Biochemist: This site on the PsbP protein from Verrucomicrobiales mixes greasy side chains with arginines and glycine-rich loops. How does an antibody Fv cover the nonpolar patches while satisfying the polar groups beside them?

The target is MIAFIPRACYLRYTLALAACSFAFVSCERVTERMEITQTREISSYEAKPKLNAYSQERFGDERLQWETPEGWSRAERSQMRPVNLTFGPNKEGECYLSMLPGGAGGVLANVNRWRKQMGQPEIGEEELATLPKKTLMGIEGVYVTVDGAYTNVGATEAKPDHRMLGIVAALGDAGLFVKMVGPKELVEENTPAFDQFVSSLSLRMPQQ

The starting Fv, numbered sequentially along each chain, is VH: EVKLHQSGAELVNPGASVKISCKAPGYISSDSFTEWVKQRPGHGLEWIGEIIEDYKYTNYNEKFKDKATFTADTSSNTAYMQLSSLTSDDSAVYYCAKDDWLYWGQGTTVTVSS VL: DIELTQSPSSMYASLGERVTITCKASQDVSGFLNWFQQKPGKSPKTLIYHADNLKDGVPSRFSGSGSGQDYSLIISSLEFEDMGIYYCLQYDIFSSTFGGGTKLELK

Predicted starting complex, target first:
Amino acid sequence: MIAFIPRACYLRYTLALAACSFAFVSCERVTERMEITQTREISSYEAKPKLNAYSQERFGDERLQWETPEGWSRAERSQMRPVNLTFGPNKEGECYLSMLPGGAGGVLANVNRWRKQMGQPEIGEEELATLPKKTLMGIEGVYVTVDGAYTNVGATEAKPDHRMLGIVAALGDAGLFVKMVGPKELVEENTPAFDQFVSSLSLRMPQQ
Amino acid sequence: EVKLHQSGAELVNPGASVKISCKAPGYISSDSFTEWVKQRPGHGLEWIGEIIEDYKYTNYNEKFKDKATFTADTSSNTAYMQLSSLTSDDSAVYYCAKDDWLYWGQGTTVTVSS
Amino acid sequence: DIELTQSPSSMYASLGERVTITCKASQDVSGFLNWFQQKPGKSPKTLIYHADNLKDGVPSRFSGSGSGQDYSLIISSLEFEDMGIYYCLQYDIFSSTFGGGTKLELK
């Protein structure tokens, strides 16, 4: 059982402190009698679940969960796009999740692959380190925004005035990607919905 | 109807290597998996592994990890499989497939002679 | 690893008969299951993808159904050109597995 179901214990704590403002001497403290003993146990859950687990139980068994933002639509999923969404009046915006179990070239290489799709020059490690971060399914990822002329993979013509934004995260050798692309103004209008979608993505641990 | 195009048949000596190509039409995206399959005469289909060139990603069936090596050329939308240290057990038809297994190549027969 | 058990391994059927071939997975494959037909000397041909979607150009007498661990390929009225070997395949990020095949013969 990999990290599975952490018994339950999570964070009941978070508030340990604010509570005791003054005064009424009594208290309980209660909260403490058991908590003192459990803070150390939480560290045992640092092992992240493998992407394998999600693919074995994916999609139909509620292993991978998300909320489709209002006004967005589901598109046909695939092995490469287990979550595949469109937005815009002519479905000209796309947003999808990809997961690869092996190290897919590393974070910098993938950021530069996206920049190349937008006709932008590569960046180096120094500039990569300055990019903002955003959490994707509990993992810290690099948040990327690139404007330019979009050439979809395999396409021969670039589409001007586009914005690509997304998150590139690594979990061991695995790669996790959420990518959103479309006409710049449309993407700007839908960036709050992107944030909602990203926040809603989760992998639920299997019961066994 | 729509097919991936594979390189032609190979007749090779034991111990040699062979490289099989699989070219997809440009409208099949290079960010879909390219799959490789083995079929020995009179046998079923056996998965060898997969590649997505744009992500530099490869995944091999454990059985073939020391036998097959995948590469690709993004500019030509062509994937390659090299089989090494060939023996008679490697005599088979090899197929590629792509895009959630919707498209197949015509097959490449490899015959390892004495 | 996921195993696929195809049944039957071979069968005889008459023209016009309804044929059902089954594929049982050792784990839930969530509809990532395809059906292929292979004729002697030819490459496999995709009939059904994602469990129940008919690929363009495939005759409407073919259909797929199922979910979870249990999937079926159905030929509503068998025709002479339907002879061959049928395979199911499950596919995911880590591995893909073919069923053992079902040889379909007329008469």

Structural biologist: Every structure and binding change here is computed, not measured in a laboratory. Each mutant is built on and compared with the incumbent, the best design so far.

Biochemist: Take light-chain F32W and S96R. Phe32 rests against the target's Phe59, Arg77 and Ser78; Ser96 has no steady contact. Might this mutant be expected to bind more poorly?

Structural biologist: No, it should bind better, and it becomes the incumbent. In a shifted pose, Trp32 lies against target Arg77 and Ser78, and Arg96 grazes target Gln79. The broad indole may suit arginine's flat charged group, but neither mutation can be credited alone.

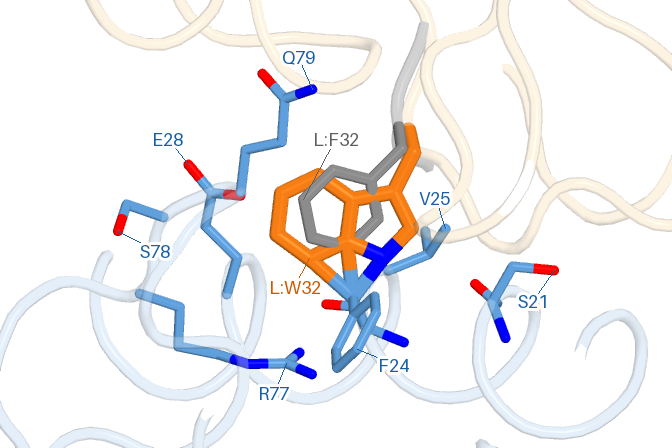
Light-chain F32W by target Arg77, Ser78 and Gln79, with old side chains gray, new ones orange and target residues blue. Dashes in these pictures mark polar contacts in a single prediction; the text goes by what most predictions agree on, which may be fewer bonds.

Biochemist: Heavy-chain Tyr55 contacts target Met80, Leu100, Arg113 and Phe177, while heavy-chain Asp100 touches target Ser78 and Gln79, hydrogen-bonding to the latter's backbone. What's the verdict on Y55K with D100S?

Structural biologist: Unfavorable: much weaker predicted binding, with no reliable placement of the antibody. Lysine plausibly suits neither the greasy patch nor the neighboring arginine, and serine may fall short of the backbone.

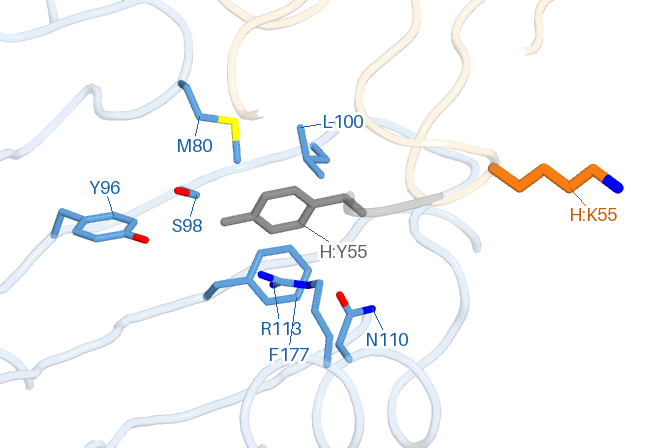
Heavy-chain Y55K overlaid on the earlier pose, near target Met80, Leu100, Arg113 and Phe177.

Biochemist: Heavy-chain Asp31 forms a salt bridge with target Arg81. Is D31P, with heavy-chain Y55F on that greasy patch, expected to enhance or reduce affinity?

Structural biologist: Expected to reduce it sharply. Pro31 touches target Met80 but cannot form the salt bridge. Phe55, lacking the hydroxyl, keeps target Leu100 and Arg113 but leaves Met80 and Phe177 as the pose moves. Either mutation could be responsible.

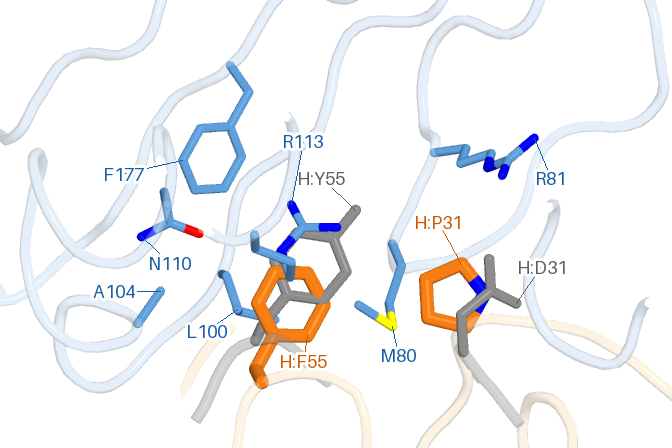
Heavy-chain Y55F and D31P near target Met80, Arg81, Leu100 and Arg113.

Biochemist: Light-chain Phe94 sits against target Pro101, and light-chain Arg96 grazes target Gln79. Characterise the outcome of F94V with R96I.

Structural biologist: Badly impaired binding is predicted. Val94 only brushes the proline, and Ile96 has no steady partner. Aromatic rings stack well on proline, so valine probably offers too little surface.

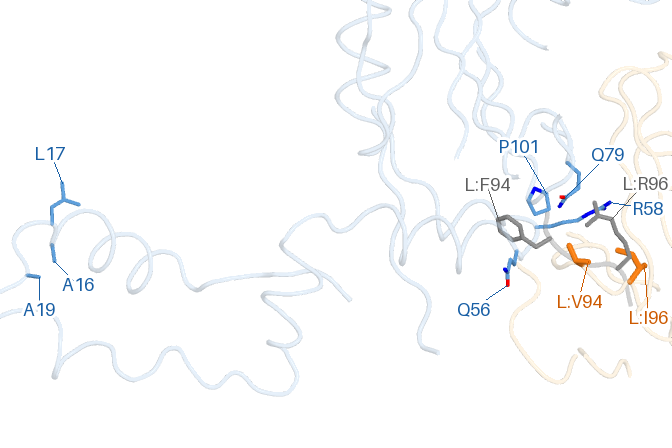
Light-chain F94V and R96I with target Gln79 and Pro101.

Biochemist: Heavy-chain Tyr57 lies along target Leu100, Pro101 and Gly102; light-chain Tyr49 skims target Glu76. Does Y57R with Y49F loosen the hold?

Structural biologist: Yes, the predicted hold is greatly reduced. Phe49 settles against target Glu76, but Arg57 merely grazes target Gly102. A flexible, charged side chain seems a poor cover for this uncharged stretch.

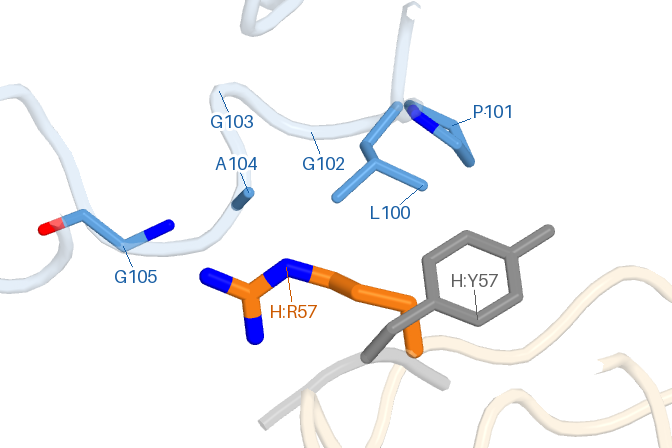
Heavy-chain Y57R beside target Leu100, Pro101 and Gly102.

Biochemist: Heavy-chain Y57F alters that same tyrosine, together with light-chain D52S, where the aspartate has no steady contact. Would dropping this mutant mean missing a better binder?

Structural biologist: No, predicted binding declines steeply, and no trustworthy pose emerges. The tyrosine's hydroxyl may matter, or Asp52 may act indirectly; the contacts don't say.

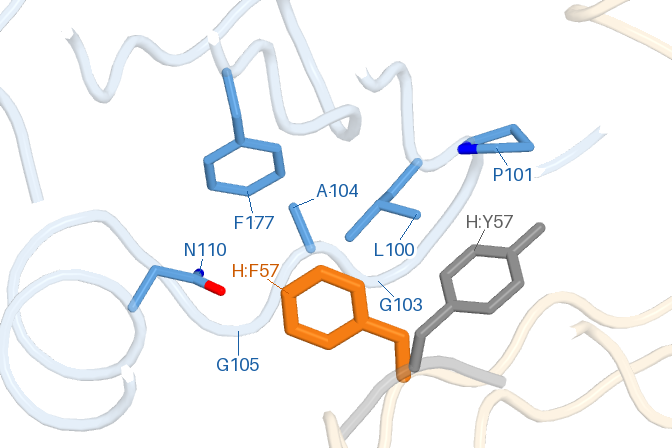
Heavy-chain Y57F near target Leu100, Pro101 and Gly103.

Biochemist: Heavy-chain Y55L and Y57Q replace both tyrosines flanking target Leu100. Should we expect poorer binding?

Structural biologist: Yes, far poorer binding is expected, and the pose is uncertain. Presumably leucine and glutamine together cannot supply the flat surface of the rings.

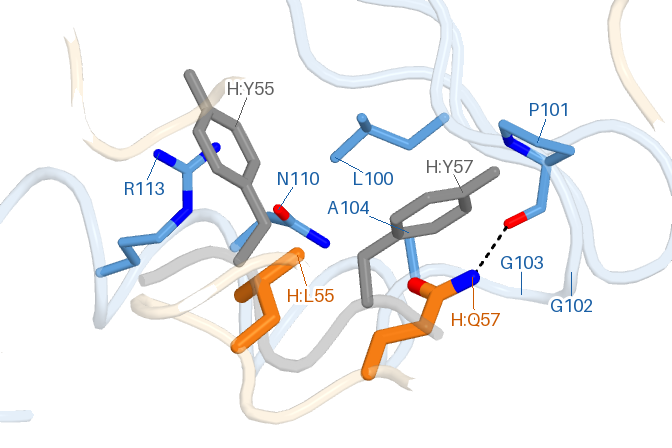
Heavy-chain Y55L and Y57Q around target Leu100, Pro101 and Arg113.

Biochemist: What's the verdict on heavy-chain D100N, at the hydrogen bond to target Gln79's backbone, plus light-chain Y49W, at the glancing contact with target Glu76?

Structural biologist: Unfavorable: much weaker modelled binding. Asn100 keeps the hydrogen bond but no longer nestles against target Gln79, and Trp49 still only skims Glu76. Perhaps the lost charge matters, though these small contact changes hardly explain the drop.

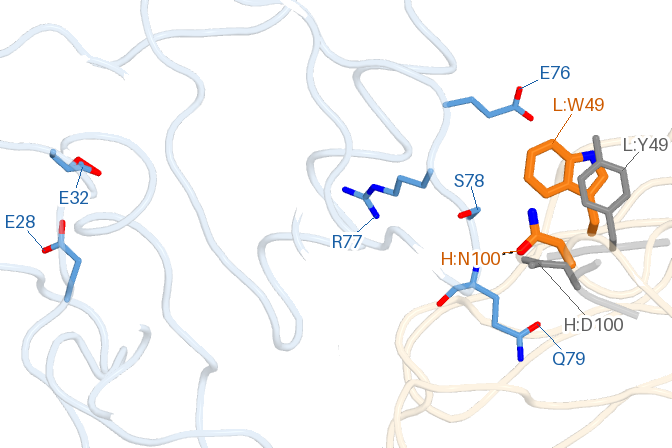
Heavy-chain D100N and light-chain Y49W near target Glu76, Ser78 and Gln79.

Biochemist: Heavy-chain Asp31 pairs with target Arg81, and heavy-chain Glu35 hydrogen-bonds to target Gln79. Is D31M with E35T expected to raise or lower affinity?

Structural biologist: Expected to lower it greatly. Met31 just brushes target Met80 and Arg113, and Thr35 has no steady contact. The likely cost is losing both polar links with little in return.

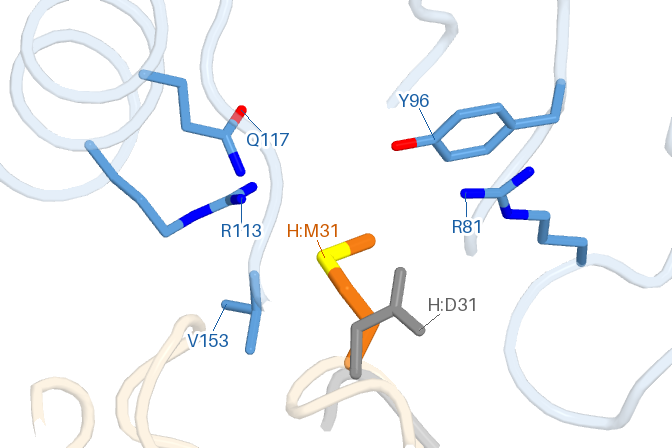
Heavy-chain D31M near target Arg81, Arg113 and Val153.

Biochemist: Heavy-chain Asp54 grazes target Arg113 and Val153; light-chain Ile93 leans on target Met99. How would you characterise D54L with I93V?

Structural biologist: Severely impaired binding, by prediction. Leu54 meets target Arg113, but Val93 leaves Met99, and heavy-chain Phe33 and Tyr57 both lose target Leu100. The shifted pose seems to sacrifice the nonpolar center.

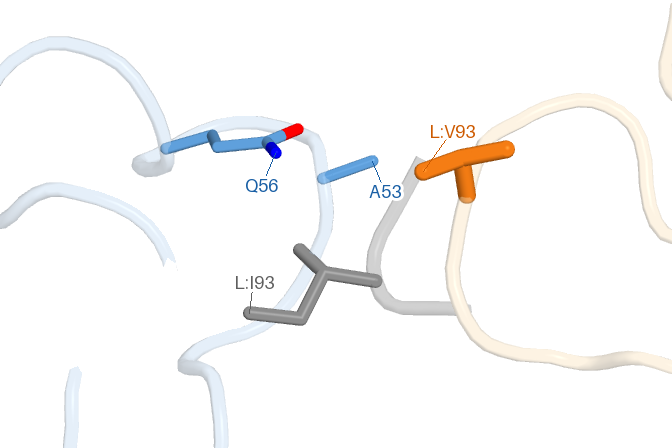
Light-chain I93V near target Ala53 and Gln56, with the old binder overlaid on the new pose.

Biochemist: Heavy-chain D31E changes the partner of target Arg81, and light-chain Y91M replaces a ring resting on target Gln79. Does the pair weaken the hold?

Structural biologist: No, the predicted hold becomes firmer, making this the incumbent. Glu31 forms its salt bridge with target Arg113 instead and touches Val153, while Met91 keeps target Gln79. Heavy-chain Tyr55 also gains a hydrogen bond to that arginine. Glutamate's extra reach may help, although Met91 could share the credit.

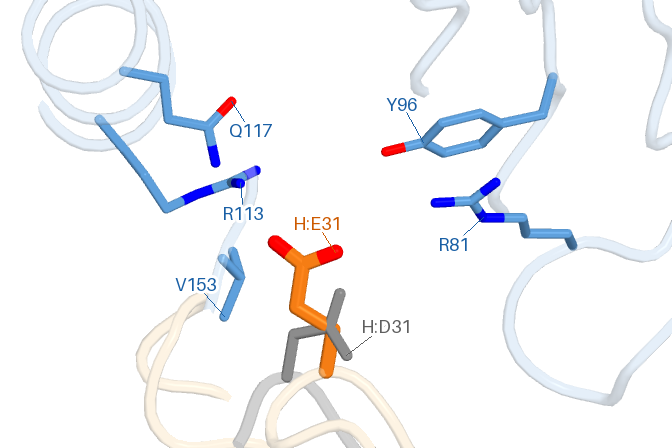
Heavy-chain D31E with target Arg81, Arg113 and Val153.

Biochemist: Consider heavy-chain D100Q and light-chain I93R, at the contacts with target Ser78 and Gln79 and with target Met99, respectively. Would skipping this mutant forfeit a better binder?

Structural biologist: No, computed binding falls sharply. Gln100 retains the backbone hydrogen bond but loses its snug fit against target Gln79. Arg93 trades target Met99 for a salt bridge with Glu62, which apparently cannot offset the lost packing.

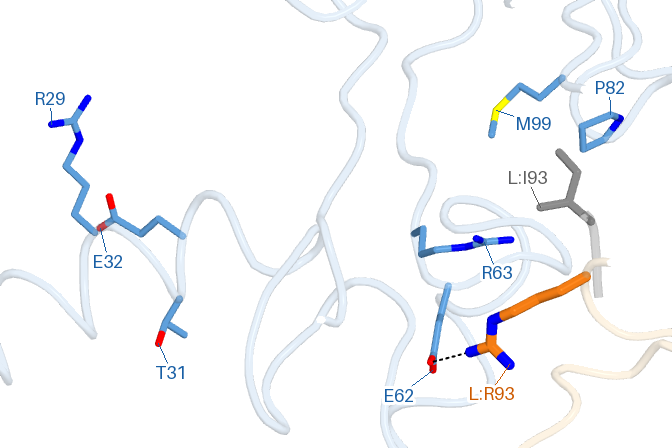
Light-chain I93R near target Glu62 and Met99.

Biochemist: Light-chain Trp32 now covers target Arg77, Ser78 and Pro82, and light-chain Arg96 still grazes target Gln79. Might W32F with R96F bind more poorly?

Structural biologist: Yes, much poorer binding is expected. Phe32 touches target Phe59 and Arg77 but gives up Ser78 and Pro82. Phe96 meets target Gln79 while light-chain Met91 loses it, so the new ring may simply displace a useful contact.

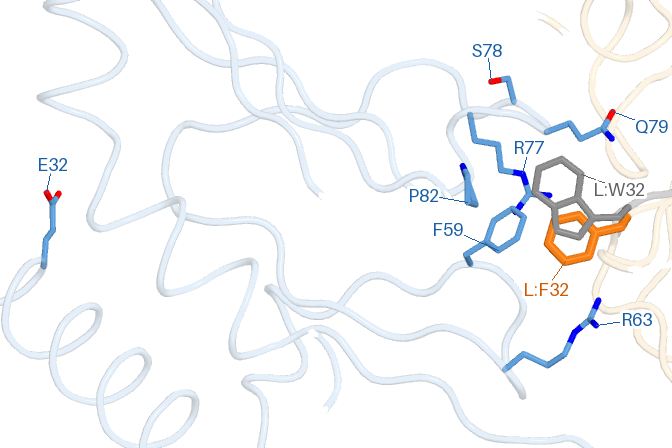
Light-chain W32F among target Phe59, Arg77, Ser78 and Pro82.

Biochemist: Heavy-chain Ser30 just reaches target Val153, and heavy-chain Ile52 skims target Met80 and Leu100. Your verdict on S30T with I52L?

Structural biologist: Indifferent: no real change is predicted, so the incumbent stays. Both residues fit more closely against the same partners, and heavy-chain Glu31 adds a salt bridge to target Arg81. Why this brings no gain is unclear.

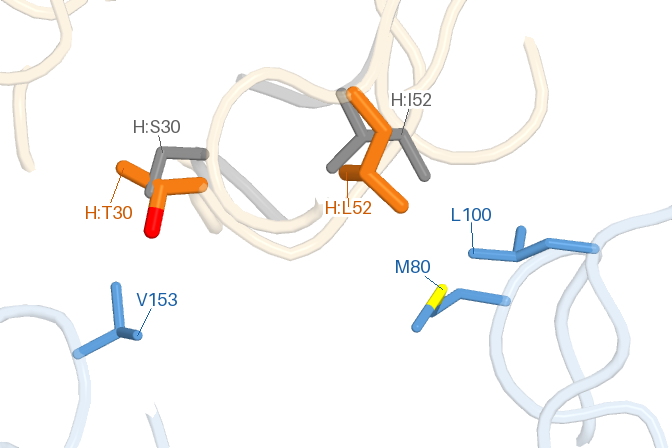
Heavy-chain I52L and S30T with target Met80, Leu100 and Val153.

Biochemist: Heavy-chain Tyr57 spans target Leu100 through Gly103, and light-chain Ile93 touches target Met99. Is Y57L with I93V expected to enhance or reduce affinity?

Structural biologist: Expected to reduce it heavily. Leu57 touches target Leu100 and Ala104 but abandons the proline and glycines, and Val93 has no steady contact. Being hydrophobic is probably not enough without the right shape and reach.

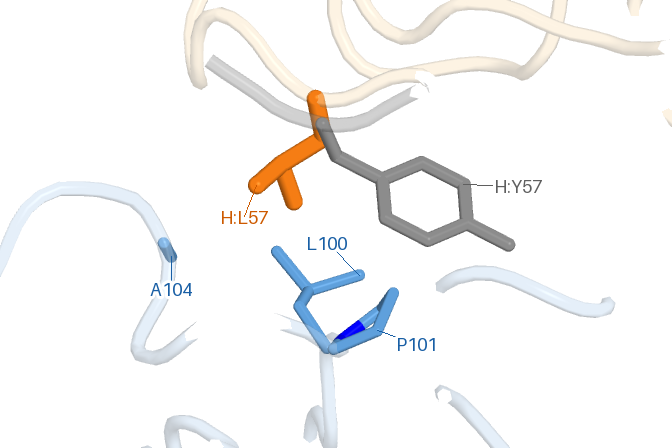
Heavy-chain Y57L by target Leu100, Pro101 and Ala104, with the old binder overlaid on the new pose.

Biochemist: Heavy-chain Glu31 engages target Arg113 and Val153; light-chain Trp32 covers target Arg77, Ser78 and Pro82. Characterise E31M with W32Y.

Structural biologist: Greatly impaired predicted binding. Met31 keeps target Val153 without the salt bridge, and Tyr32 keeps only target Arg77. Lost charge and a smaller ring could both contribute.

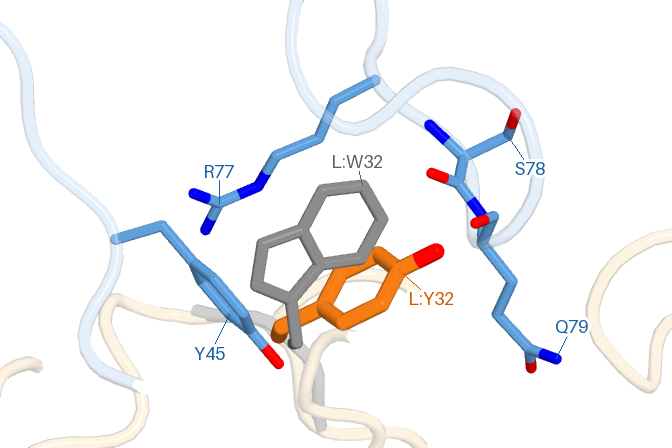
Light-chain W32Y by target Arg77, Ser78 and Gln79, with the old binder overlaid on the new pose.

Biochemist: Which design comes out best?

Structural biologist: The one carrying heavy-chain D31E and light-chain F32W, Y91M and S96R. Its interface is confidently modelled, and it is predicted to bind better than the start.

Its sequence is VH: EVKLHQSGAELVNPGASVKISCKAPGYISSESFTEWVKQRPGHGLEWIGEIIEDYKYTNYNEKFKDKATFTADTSSNTAYMQLSSLTSDDSAVYYCAKDDWLYWGQGTTVTVSS VL: DIELTQSPSSMYASLGERVTITCKASQDVSGWLNWFQQKPGKSPKTLIYHADNLKDGVPSRFSGSGSGQDYSLIISSLEFEDMGIYYCLQMDIFSRTFGGGTKLELK

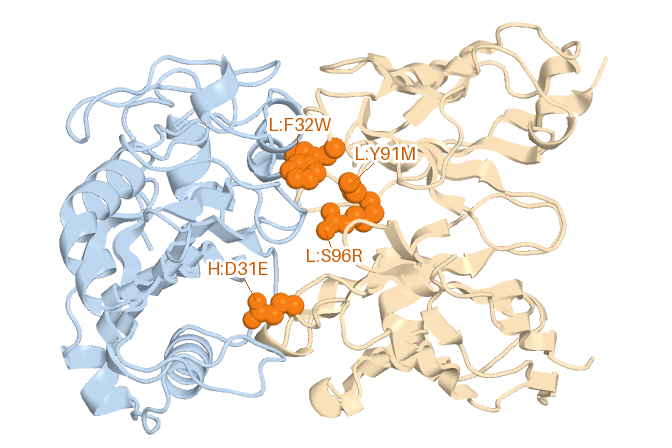
The final complex, with the target pale blue, the binder pale orange and side chains differing from the start as orange spheres.

Biochemist: So what does this target want from a binder?

Structural biologist: Mutations came in pairs, so individual preferences are inferences. The predictions favor aromatic cover around target Met80, Leu100 and Pro101, from heavy-chain Phe33, Tyr55 and Tyr57 and light-chain Phe94, with light-chain Ile93 on target Met99. They favor glutamate at heavy-chain 31 for target Arg113, and tryptophan at light-chain 32 over target Arg77, Ser78 and Pro82. Around target Gln79, they favor heavy-chain Asp100 on its backbone, with light-chain Met91 and Arg96 alongside.

They disfavor removing the acid at heavy-chain 31 or 100, shrinking the light-chain contacts at 32, 93 or 94, putting positive charges on the nonpolar patch, and replacing either heavy-chain tyrosine, even with phenylalanine.